Fitting an antibody to a Streptomyces zinc finger protein

How does an antibody grip a surface made largely of loops and crowded with lysines and arginines? These flexible side chains end in charges that are comfortable in water, so a binder must compensate for any water it displaces. The target posing this problem is a DNA-binding phage zinc finger domain-containing protein from Streptomyces, possibly just one domain of it.

Target sequence: MTDPQQPAPADRSDADDVEQHACPKCDAQPGSPCRSRGAVASAYHTRRFTMVPRLKKTLRMPTPADRGPGRP

Starting antibody variable domains: VH: EVQLVESGGGVVQPGGSLRLSCVASGFTIRKSTINWVRQAPGKGLEWVAFVSRNGYNIYYAESVRGRFTISRDDSKNTVFLQMDSLRPEDTAIYYCAKDIDDSGGYVFPDVFEHWGQGTLVTVSS VL: QSALTQPASVSGSPGQSITISCTGTTSDINLEFAGSWYQQHPGKAPKAIIFDNLNRPSGISNRFSGSKFGNTASLTISGLQAEDEADYYCAALGGQFDYLFGGGTKVTVL

Structure prediction before any mutation:
């Protein structure tokens, strides 16, 4: 029963690097995950995560569990 | 039901200006990204401009950068395209288009779910 | 030299299946996750028929299906009908956050 967490420590570094940018689609602020209908989205918007050069070919960038729905 | 209606097209000489409007109904435009897409007569689709959900992020096609300005007035449920320094190659039907909304926490890639009927801009001497 | 390459035309007979390809031509295009397809009849606005390479918007016939392999997306129309005669555009987000359309494919139903 694995949380949809990132598969490696570098993947958490990926989420941190993505979150250094505001989301150009949903306007999420740096340091915050993307939002969908006011809630934390299950993944980062494509326009946002592809701002990180190593992620330009990434198919989907899931939001890490420690930032997912239900967090205060 | 979602509807987008463009207006403000017309005939203008090179170097002139036009302001297009895209009025939305059936949804609140402030929650949506809006794009302008144009199509020259007999040609394919060309993306022109993007504005983010809250208006904080704006992108332009290189062919129009510096000449066109996209803006939104969410109180009027309207997006605008100010077109300055118009050139004959700007002649096209201009569509506004609404990106698909995310659903159930799922994040969709950019795709234009709803389109207006378009407004014709003709730039000629 | 479009960043997204489509054939100029594809034709088929009623009832047949046809496939339209769309290939990214530069390293900064990512069709693998972000491909979409639009149908446009003459004089009409485009209509999205496939997004995320594989998904259909509500109201789109299941005769339209998408697939992908590498940097190539494909649109398949099964059970070809006369009303499928239209122009078809693939699209994707570019590396400069521009949105890119392919050059378009005219589908003819013979």
């Amino acid at each position: 029963m694995t949380d949809p967490q990132q598969p490696a420590p570098a993947d958490r570094s990926d989420a941190d690097d993505v979150e250094q940018h505001a989301c150009p689609k949903c306007d999420a602020q740096p340091g915050s995950p993307c939002r969908s209908r006011g809630a934390v989205a299950s993944a980062y918007h494509t326009r946002r995560f592809t701002m990180v050069p190593r992620l330009k070919k990434t198919l989907r960038m899931p939001t890490p569990a420690d930032r997912g729905p239900g967090r205060p | 039901e979602v509807q987008l209606v463009e207006s403000g097209g017309g005939v203008v000489q090179p170097g002139g200006s036009l302001r297009l409007s895209c009025v939305a109904s059936g949804f609140t435009i402030r929650k949506s990204t809006i794009n302008w897409v144009r199509q020259a007569p007999g040609k394919g689709l060309e993306w022109v401009a993007f504005v983010s959900r809250n208006g904080y992020n704006i992108y332009y096609a290189e062919s129009v950068r510096g000449r066109f300005t996209i803006s939104r007035d969410d109180s009027k449920n309207t997006v605008f395209l100010q077109m300055d320094s118009l050139r004959p190659e700007d002649t096209a039907i201009y569509y506004c288009a609404k990106d698909i909304d995310d659903s159930g926490g799922y994040v969709f890639p950019d795709v234009f779910e709803h389109w207006g009927q378009g407004t014709l801009v003709t730039v000629s001497s | 030299q479009s960043a997204l390459t489509q054939p100029a035309s594809v034709s088929g007979s009623p009832g047949q299946s046809i496939t339209i390809s769309c290939t990214g031509t530069t390293s900064d295009i990512n069709l693998e996750f972000a491909g979409s397809w639009y149908q446009q009849h003459p004089g009409k606005a485009p209509k999205a028929i496939i997004f995320d390479n594989l998904n259909r918007p509500s109201g789109i016939s299941n005769r339209f299906s998408g697939s992908k392999f590498g940097n190539t997306a494909s649109l398949t129309i099964s059970g070809l009908q006369a009303e499928d005669e239209a122009d078809y555009y693939c699209a994707a987000l570019g590396g400069q956050f521009d949105y890119l359309f392919g050059g378009g494919t005219k589908v003819t139903v013979l």

Heavy-chain residues carry the prefix H:, light-chain residues L:, and target residues none. Numbering runs sequentially along each chain. Each design makes one swap in the parent sequence, the best found so far. All structures and binding effects here are predicted by a model, and none is an experimental result.

What happens on swapping L:glutamate 32 to tyrosine? The glutamate, in the first light-chain binding loop, only grazes Lys57 and Leu59. Predicted affinity is about the same, and the parent sequence stays. The tyrosine merely brushes Leu59, while L:Asn30 loses its hydrogen bond to the Lys56 backbone.

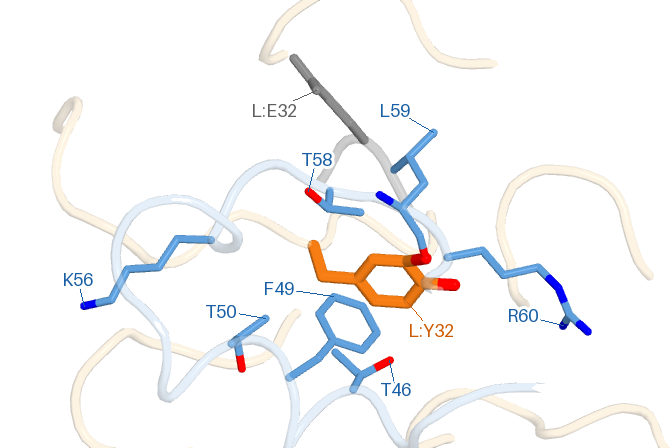
L:glutamate 32 (gray) to tyrosine (orange), with target residues including Lys56, Thr58 and Leu59 in blue. Dashes in these pictures mark polar contacts in a single prediction; the text counts only contacts that most of the models share.

What does changing H:phenylalanine 108 to tyrosine do? This ring in the third heavy-chain loop scarcely reaches Lys25. The design ranks about level with the parent sequence and is set aside. Tyrosine makes the same faint contact, so its added hydroxyl appears to find no useful partner.

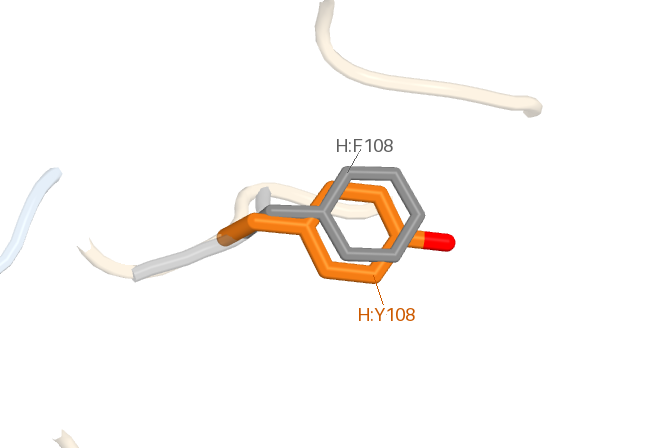
H:phenylalanine 108 to tyrosine, with no target residue near enough to show.

How does swapping H:phenylalanine 50 to tryptophan fare? The phenylalanine, in the second heavy-chain loop, rests against Pro24 and Arg47. Predicted affinity falls, and the swap is dropped. The model cannot place this antibody reliably, so its contacts are unknown, but the double ring may be too large for the space.

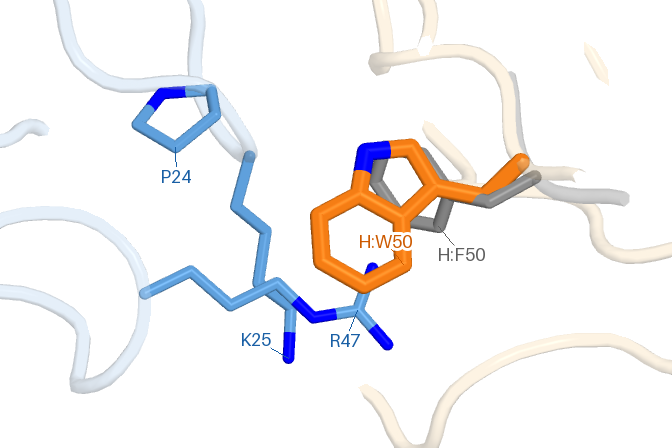
H:phenylalanine 50 to tryptophan, beside Pro24, Lys25 and Arg47.

What follows from changing L:leucine 93 to alanine? From the third light-chain loop, the leucine presses against Thr46 and Arg47. This design is less likely to bind, by the model, so leucine stays. No dependable arrangement of the complex emerges, perhaps because a lone methyl group cannot supply the same packing.

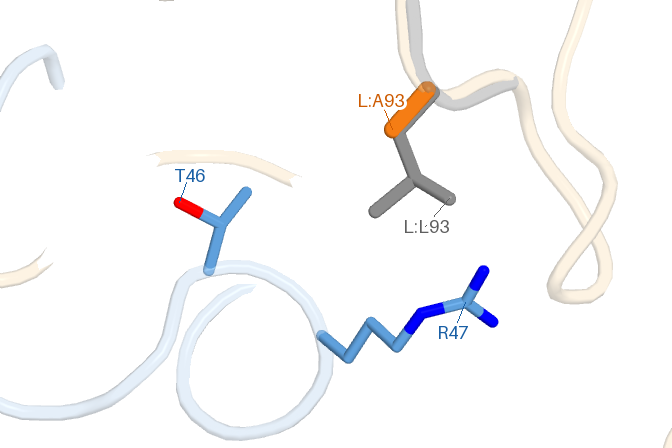
L:leucine 93 to alanine, with Thr46 and Arg47.

What about H:serine 52 to arginine? This small residue in the second heavy-chain loop touches Lys25 and hydrogen-bonds to Asp27. The design ranks worse and is discarded. Its binding geometry is uncertain. Although arginine could in principle pair with Asp27, its bulk and positive charge may be unwelcome beside Lys25.

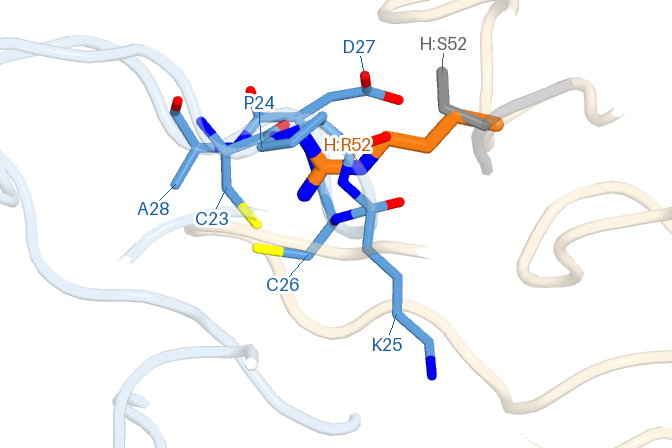
H:serine 52 to arginine, alongside the target stretch from Cys23 to Ala28.

How does the model respond to swapping H:phenylalanine 108 to glycine? The ring has only its glancing contact with Lys25. Predicted affinity rises, and this becomes the parent sequence. Glycine itself just skims Lys25 and Thr46, but the neighbouring H:Val107 backbone now hydrogen-bonds to Thr46, and H:Asp102 to Ser36. Meanwhile H:Ser52 and H:Arg53 lose their Lys25 contacts, including a close approach of positive charges. Since tyrosine made no difference, removing the ring or freeing the backbone probably lets the loop settle better.

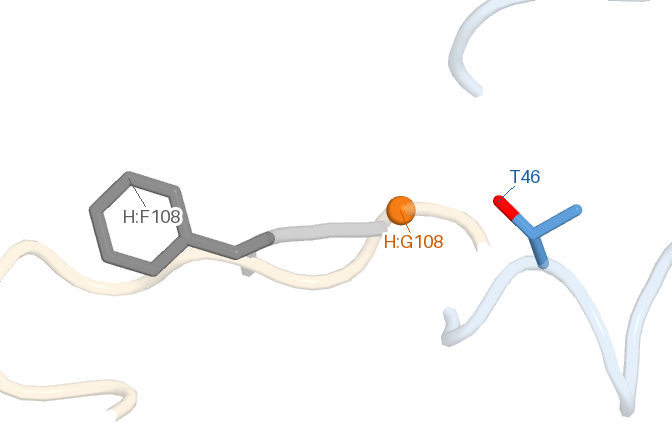
H:phenylalanine 108 to glycine, near Thr46.

What comes of swapping L:leucine 93 to tyrosine? In the current parent sequence, leucine lies against Arg47. The modelled interaction gets weaker, and leucine is retained. Tyrosine reaches both Thr46 and Arg47, but the hydrogen bond from H:Asp102 to Ser36 disappears. With alanine also disfavored, this position seems to suit a medium-sized nonpolar side chain.

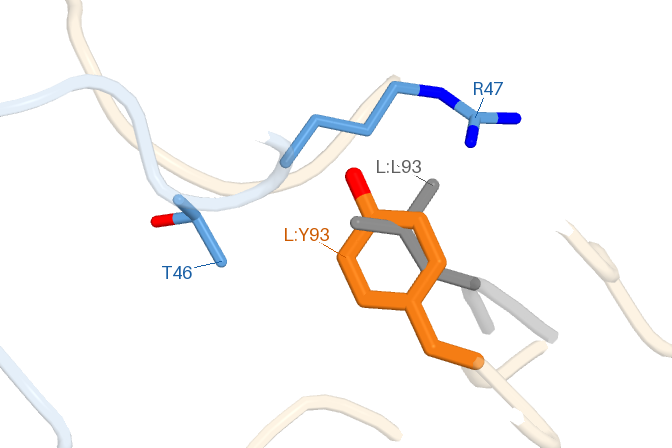
L:leucine 93 to tyrosine, next to Thr46 and Arg47.

What is the effect of changing L:glutamine 96 to proline? The glutamine, in the third light-chain loop, has no lasting contact with the target. Predicted affinity increases, and the swap is carried forward. Proline packs against Met51, and its backbone hydrogen-bonds to Arg47 as that of L:Phe97 lets go. Farther away, H:Asn54 and H:Asn57 gain hydrogen bonds to Asp27, and H:Asn57 to the Cys23 backbone. The rigid, nonpolar ring may hold the loop in a useful shape while complementing the methionine.

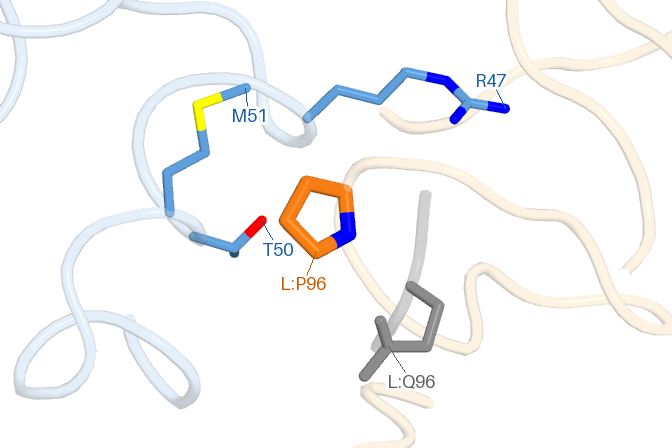
L:glutamine 96 to proline, with Arg47, Thr50 and Met51.

Does swapping H:serine 103 to tryptophan matter? The serine sits in the third heavy-chain loop against Arg37. Predicted affinity hardly moves, so the parent sequence stands. Tryptophan touches the same arginine, with no evident benefit from its larger surface.

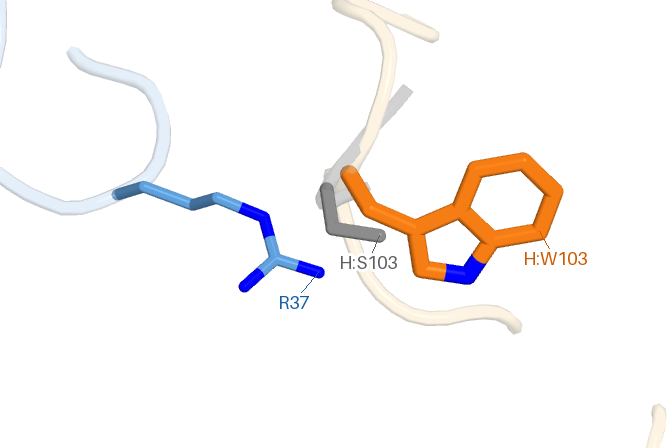
H:serine 103 to tryptophan, beside Arg37.

How does L:glutamate 32 to tyrosine fare in this parent sequence? The glutamate now brushes only Leu59. The ranking is again essentially unchanged, and glutamate stays. This time the ring does pack against Leu59, showing that an added contact need not improve the prediction.

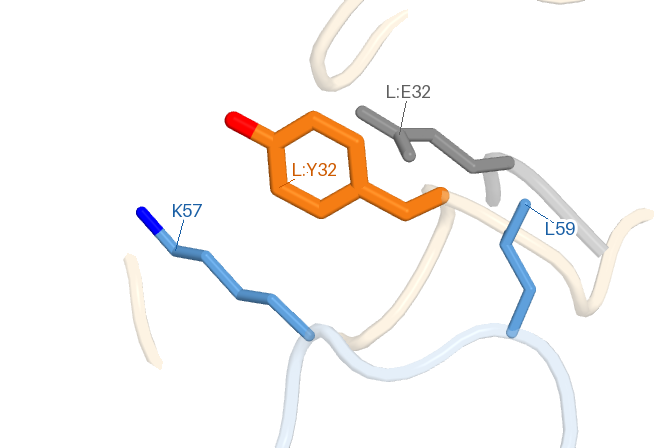
L:glutamate 32 to tyrosine, near Lys57 and Leu59.

What happens with H:threonine 33 to methionine? The threonine, in the first heavy-chain loop, lightly touches Lys25. The modelled interaction is about as strong as before, and the swap is not kept. Methionine packs against Lys25, but H:Phe50 leaves Arg47, and hydrogen bonds to Asp27 from H:Ser52 and the H:Asn54 backbone are lost. The gain and losses may cancel.

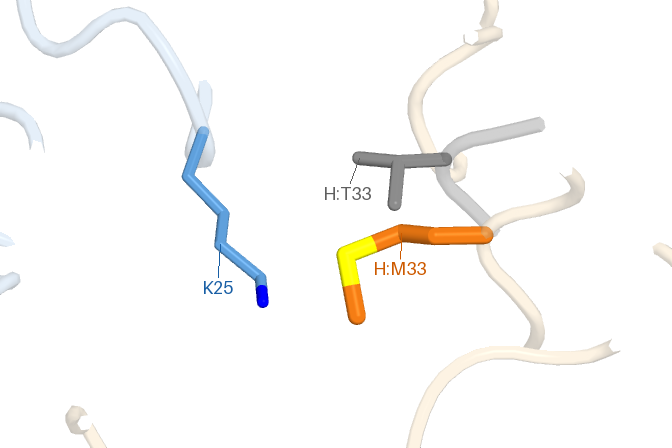
H:threonine 33 to methionine, with Lys25.

What does swapping H:phenylalanine 50 to glutamate do? The ring currently leans on Arg47. Predicted affinity falls sharply, and phenylalanine stays. Glutamate forms a salt bridge with Arg47, but the antibody shifts on the target. H:Arg53 pairs with Asp27 and, like H:Ile100, hydrogen-bonds to Lys25, while H:Ser52 and H:Asn54 lose their bonds to Asp27. Taken with the tryptophan result, this suggests that both the size and the nonpolar character of phenylalanine help seat the antibody.

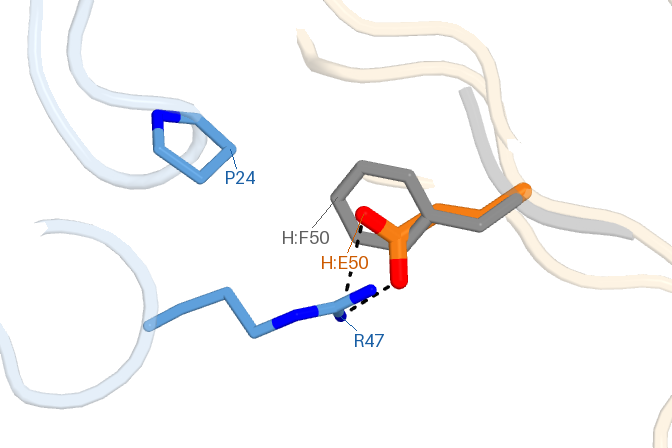
H:phenylalanine 50 to glutamate, beside Pro24 and Arg47.

What about changing L:proline 96 to histidine? Proline contacts Met51 and accepts a backbone hydrogen bond from Arg47. Predicted affinity decreases, so proline remains. Histidine, like the original glutamine, finds no stable partner. The L:Phe97 backbone regains its bond to Arg47 while that of L:Asp98 loses one, and contacts around Arg37 and Leu59 rearrange. This supports the idea that proline organizes the loop.

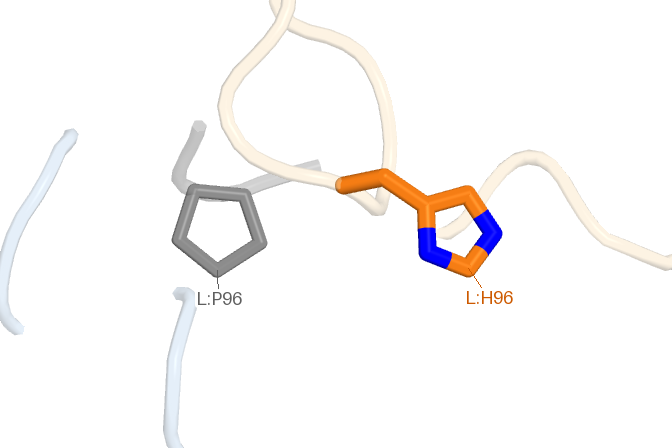
L:proline 96 to histidine, with no target residue within drawing range.

How does swapping H:aspartate 110 to glutamate turn out? From the third heavy-chain loop, aspartate forms salt bridges with Lys25 and Arg47. The design ranks about the same and is not adopted. The longer acid bridges only to Arg47 and also packs against it, while H:Thr33 gains contact with Lys25 and L:Phe33 with Thr46. Either acid seems acceptable here.

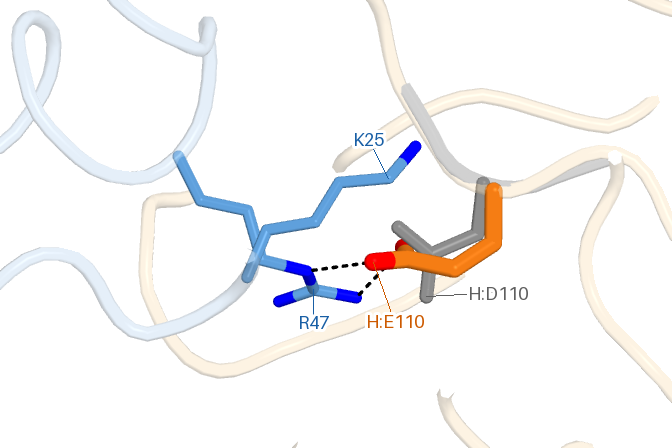
H:aspartate 110 to glutamate, with Lys25 and Arg47.

What results from changing H:arginine 53 to methionine? The arginine, in the second heavy-chain loop, rests on Cys26. The modelled interaction gets stronger, and methionine enters the parent sequence. It packs against Lys25 and Cys26 and makes a backbone-to-backbone hydrogen bond with Lys25. H:Thr33 and H:Ser52 also close in on Lys25, and L:Phe97 on Pro24, though H:Asn54 loses a hydrogen bond to Asp27 and H:Asp102 its packing against Ser36. A long, neutral side chain can probably approach the lysine without arginine's charge repulsion.

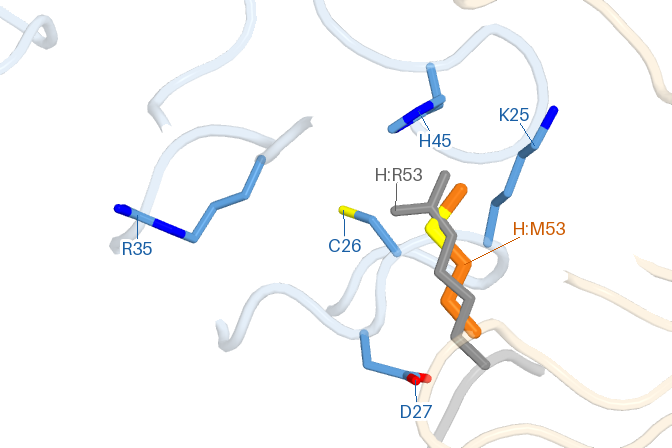
H:arginine 53 to methionine, among target residues including Lys25, Cys26 and Asp27.

What follows from swapping L:alanine 34 to phenylalanine? The alanine, in the first light-chain loop, makes no consistent target contact. The design is more likely to bind, by the model, and becomes the parent sequence. The ring lies against Thr46 and Leu59, and H:Asn54 recovers its hydrogen bond to Asp27. Phenylalanine likely covers nonpolar surface that alanine is too short to reach.

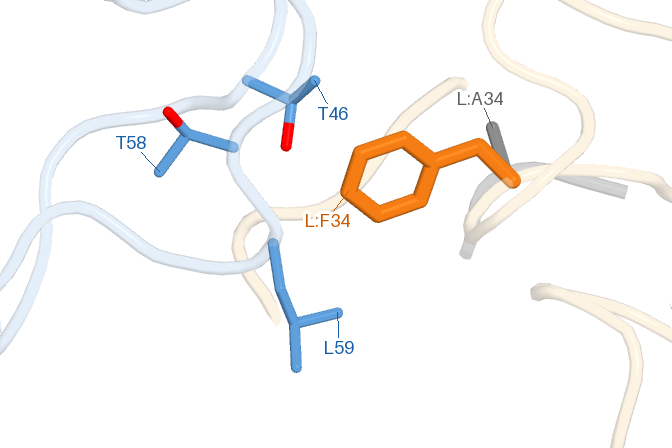
L:alanine 34 to phenylalanine, with Thr46, Thr58 and Leu59.

How does H:serine 103 to tryptophan fare in this setting? Serine now only grazes Arg37. Predicted affinity holds roughly steady, and serine is kept. Tryptophan has no persistent contact with the target, so bulk again seems to offer little here.

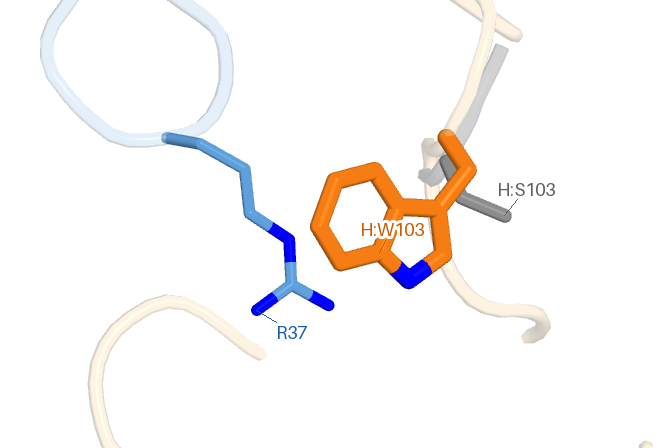
H:serine 103 to tryptophan, shown with Arg37.

The best design overall carries H:Met53, H:Gly108, L:Phe34 and L:Pro96. It ranks far better than the starting antibody, and its interface is predicted with confidence.

Final sequence: VH: EVQLVESGGGVVQPGGSLRLSCVASGFTIRKSTINWVRQAPGKGLEWVAFVSMNGYNIYYAESVRGRFTISRDDSKNTVFLQMDSLRPEDTAIYYCAKDIDDSGGYVGPDVFEHWGQGTLVTVSS VL: QSALTQPASVSGSPGQSITISCTGTTSDINLEFFGSWYQQHPGKAPKAIIFDNLNRPSGISNRFSGSKFGNTASLTISGLQAEDEADYYCAALGGPFDYLFGGGTKVTVL

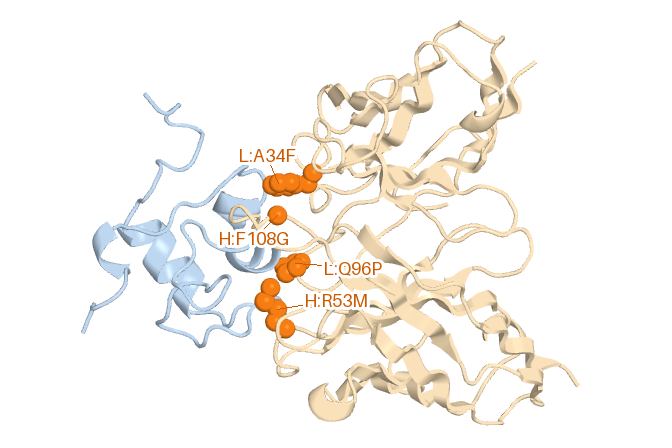
The final complex, with the target pale blue, the antibody pale orange and the side chains changed from the start as orange spheres.

What, then, does this target want from a binder? Along the loop from Cys23 to Asp27, the predictions favor neutral side chains: small polar H:Ser52, H:Asn54 and H:Asn57 to hydrogen-bond with Asp27, and H:Met53 to lie against Lys25 and Cys26. Acids meet the positive charges in the final model, with H:Asp99 at Lys25, H:Asp101 and H:Asp102 at Arg37, H:Asp110 at Arg47 and L:Asp28 at Lys56, although of these only H:Asp110 is tested by a swap.

Around Thr46 and Arg47, the predictions favor nonpolar groups of fitting size: H:Phe50 and L:Leu93 against Arg47, and L:Phe34 spanning Thr46 and Leu59. Loop shape appears to count too, with flexible H:Gly108 beside the backbone bonds to Thr46 and rigid L:Pro96 against Met51.

The predictions argue against arginine in place of H:Ser52 or H:Met53, a larger ring or an acid in place of H:Phe50, shrinking or enlarging L:Leu93, and giving up L:Pro96. Aromatic replacements for L:Glu32 or H:Ser103 bring no clear predicted gain.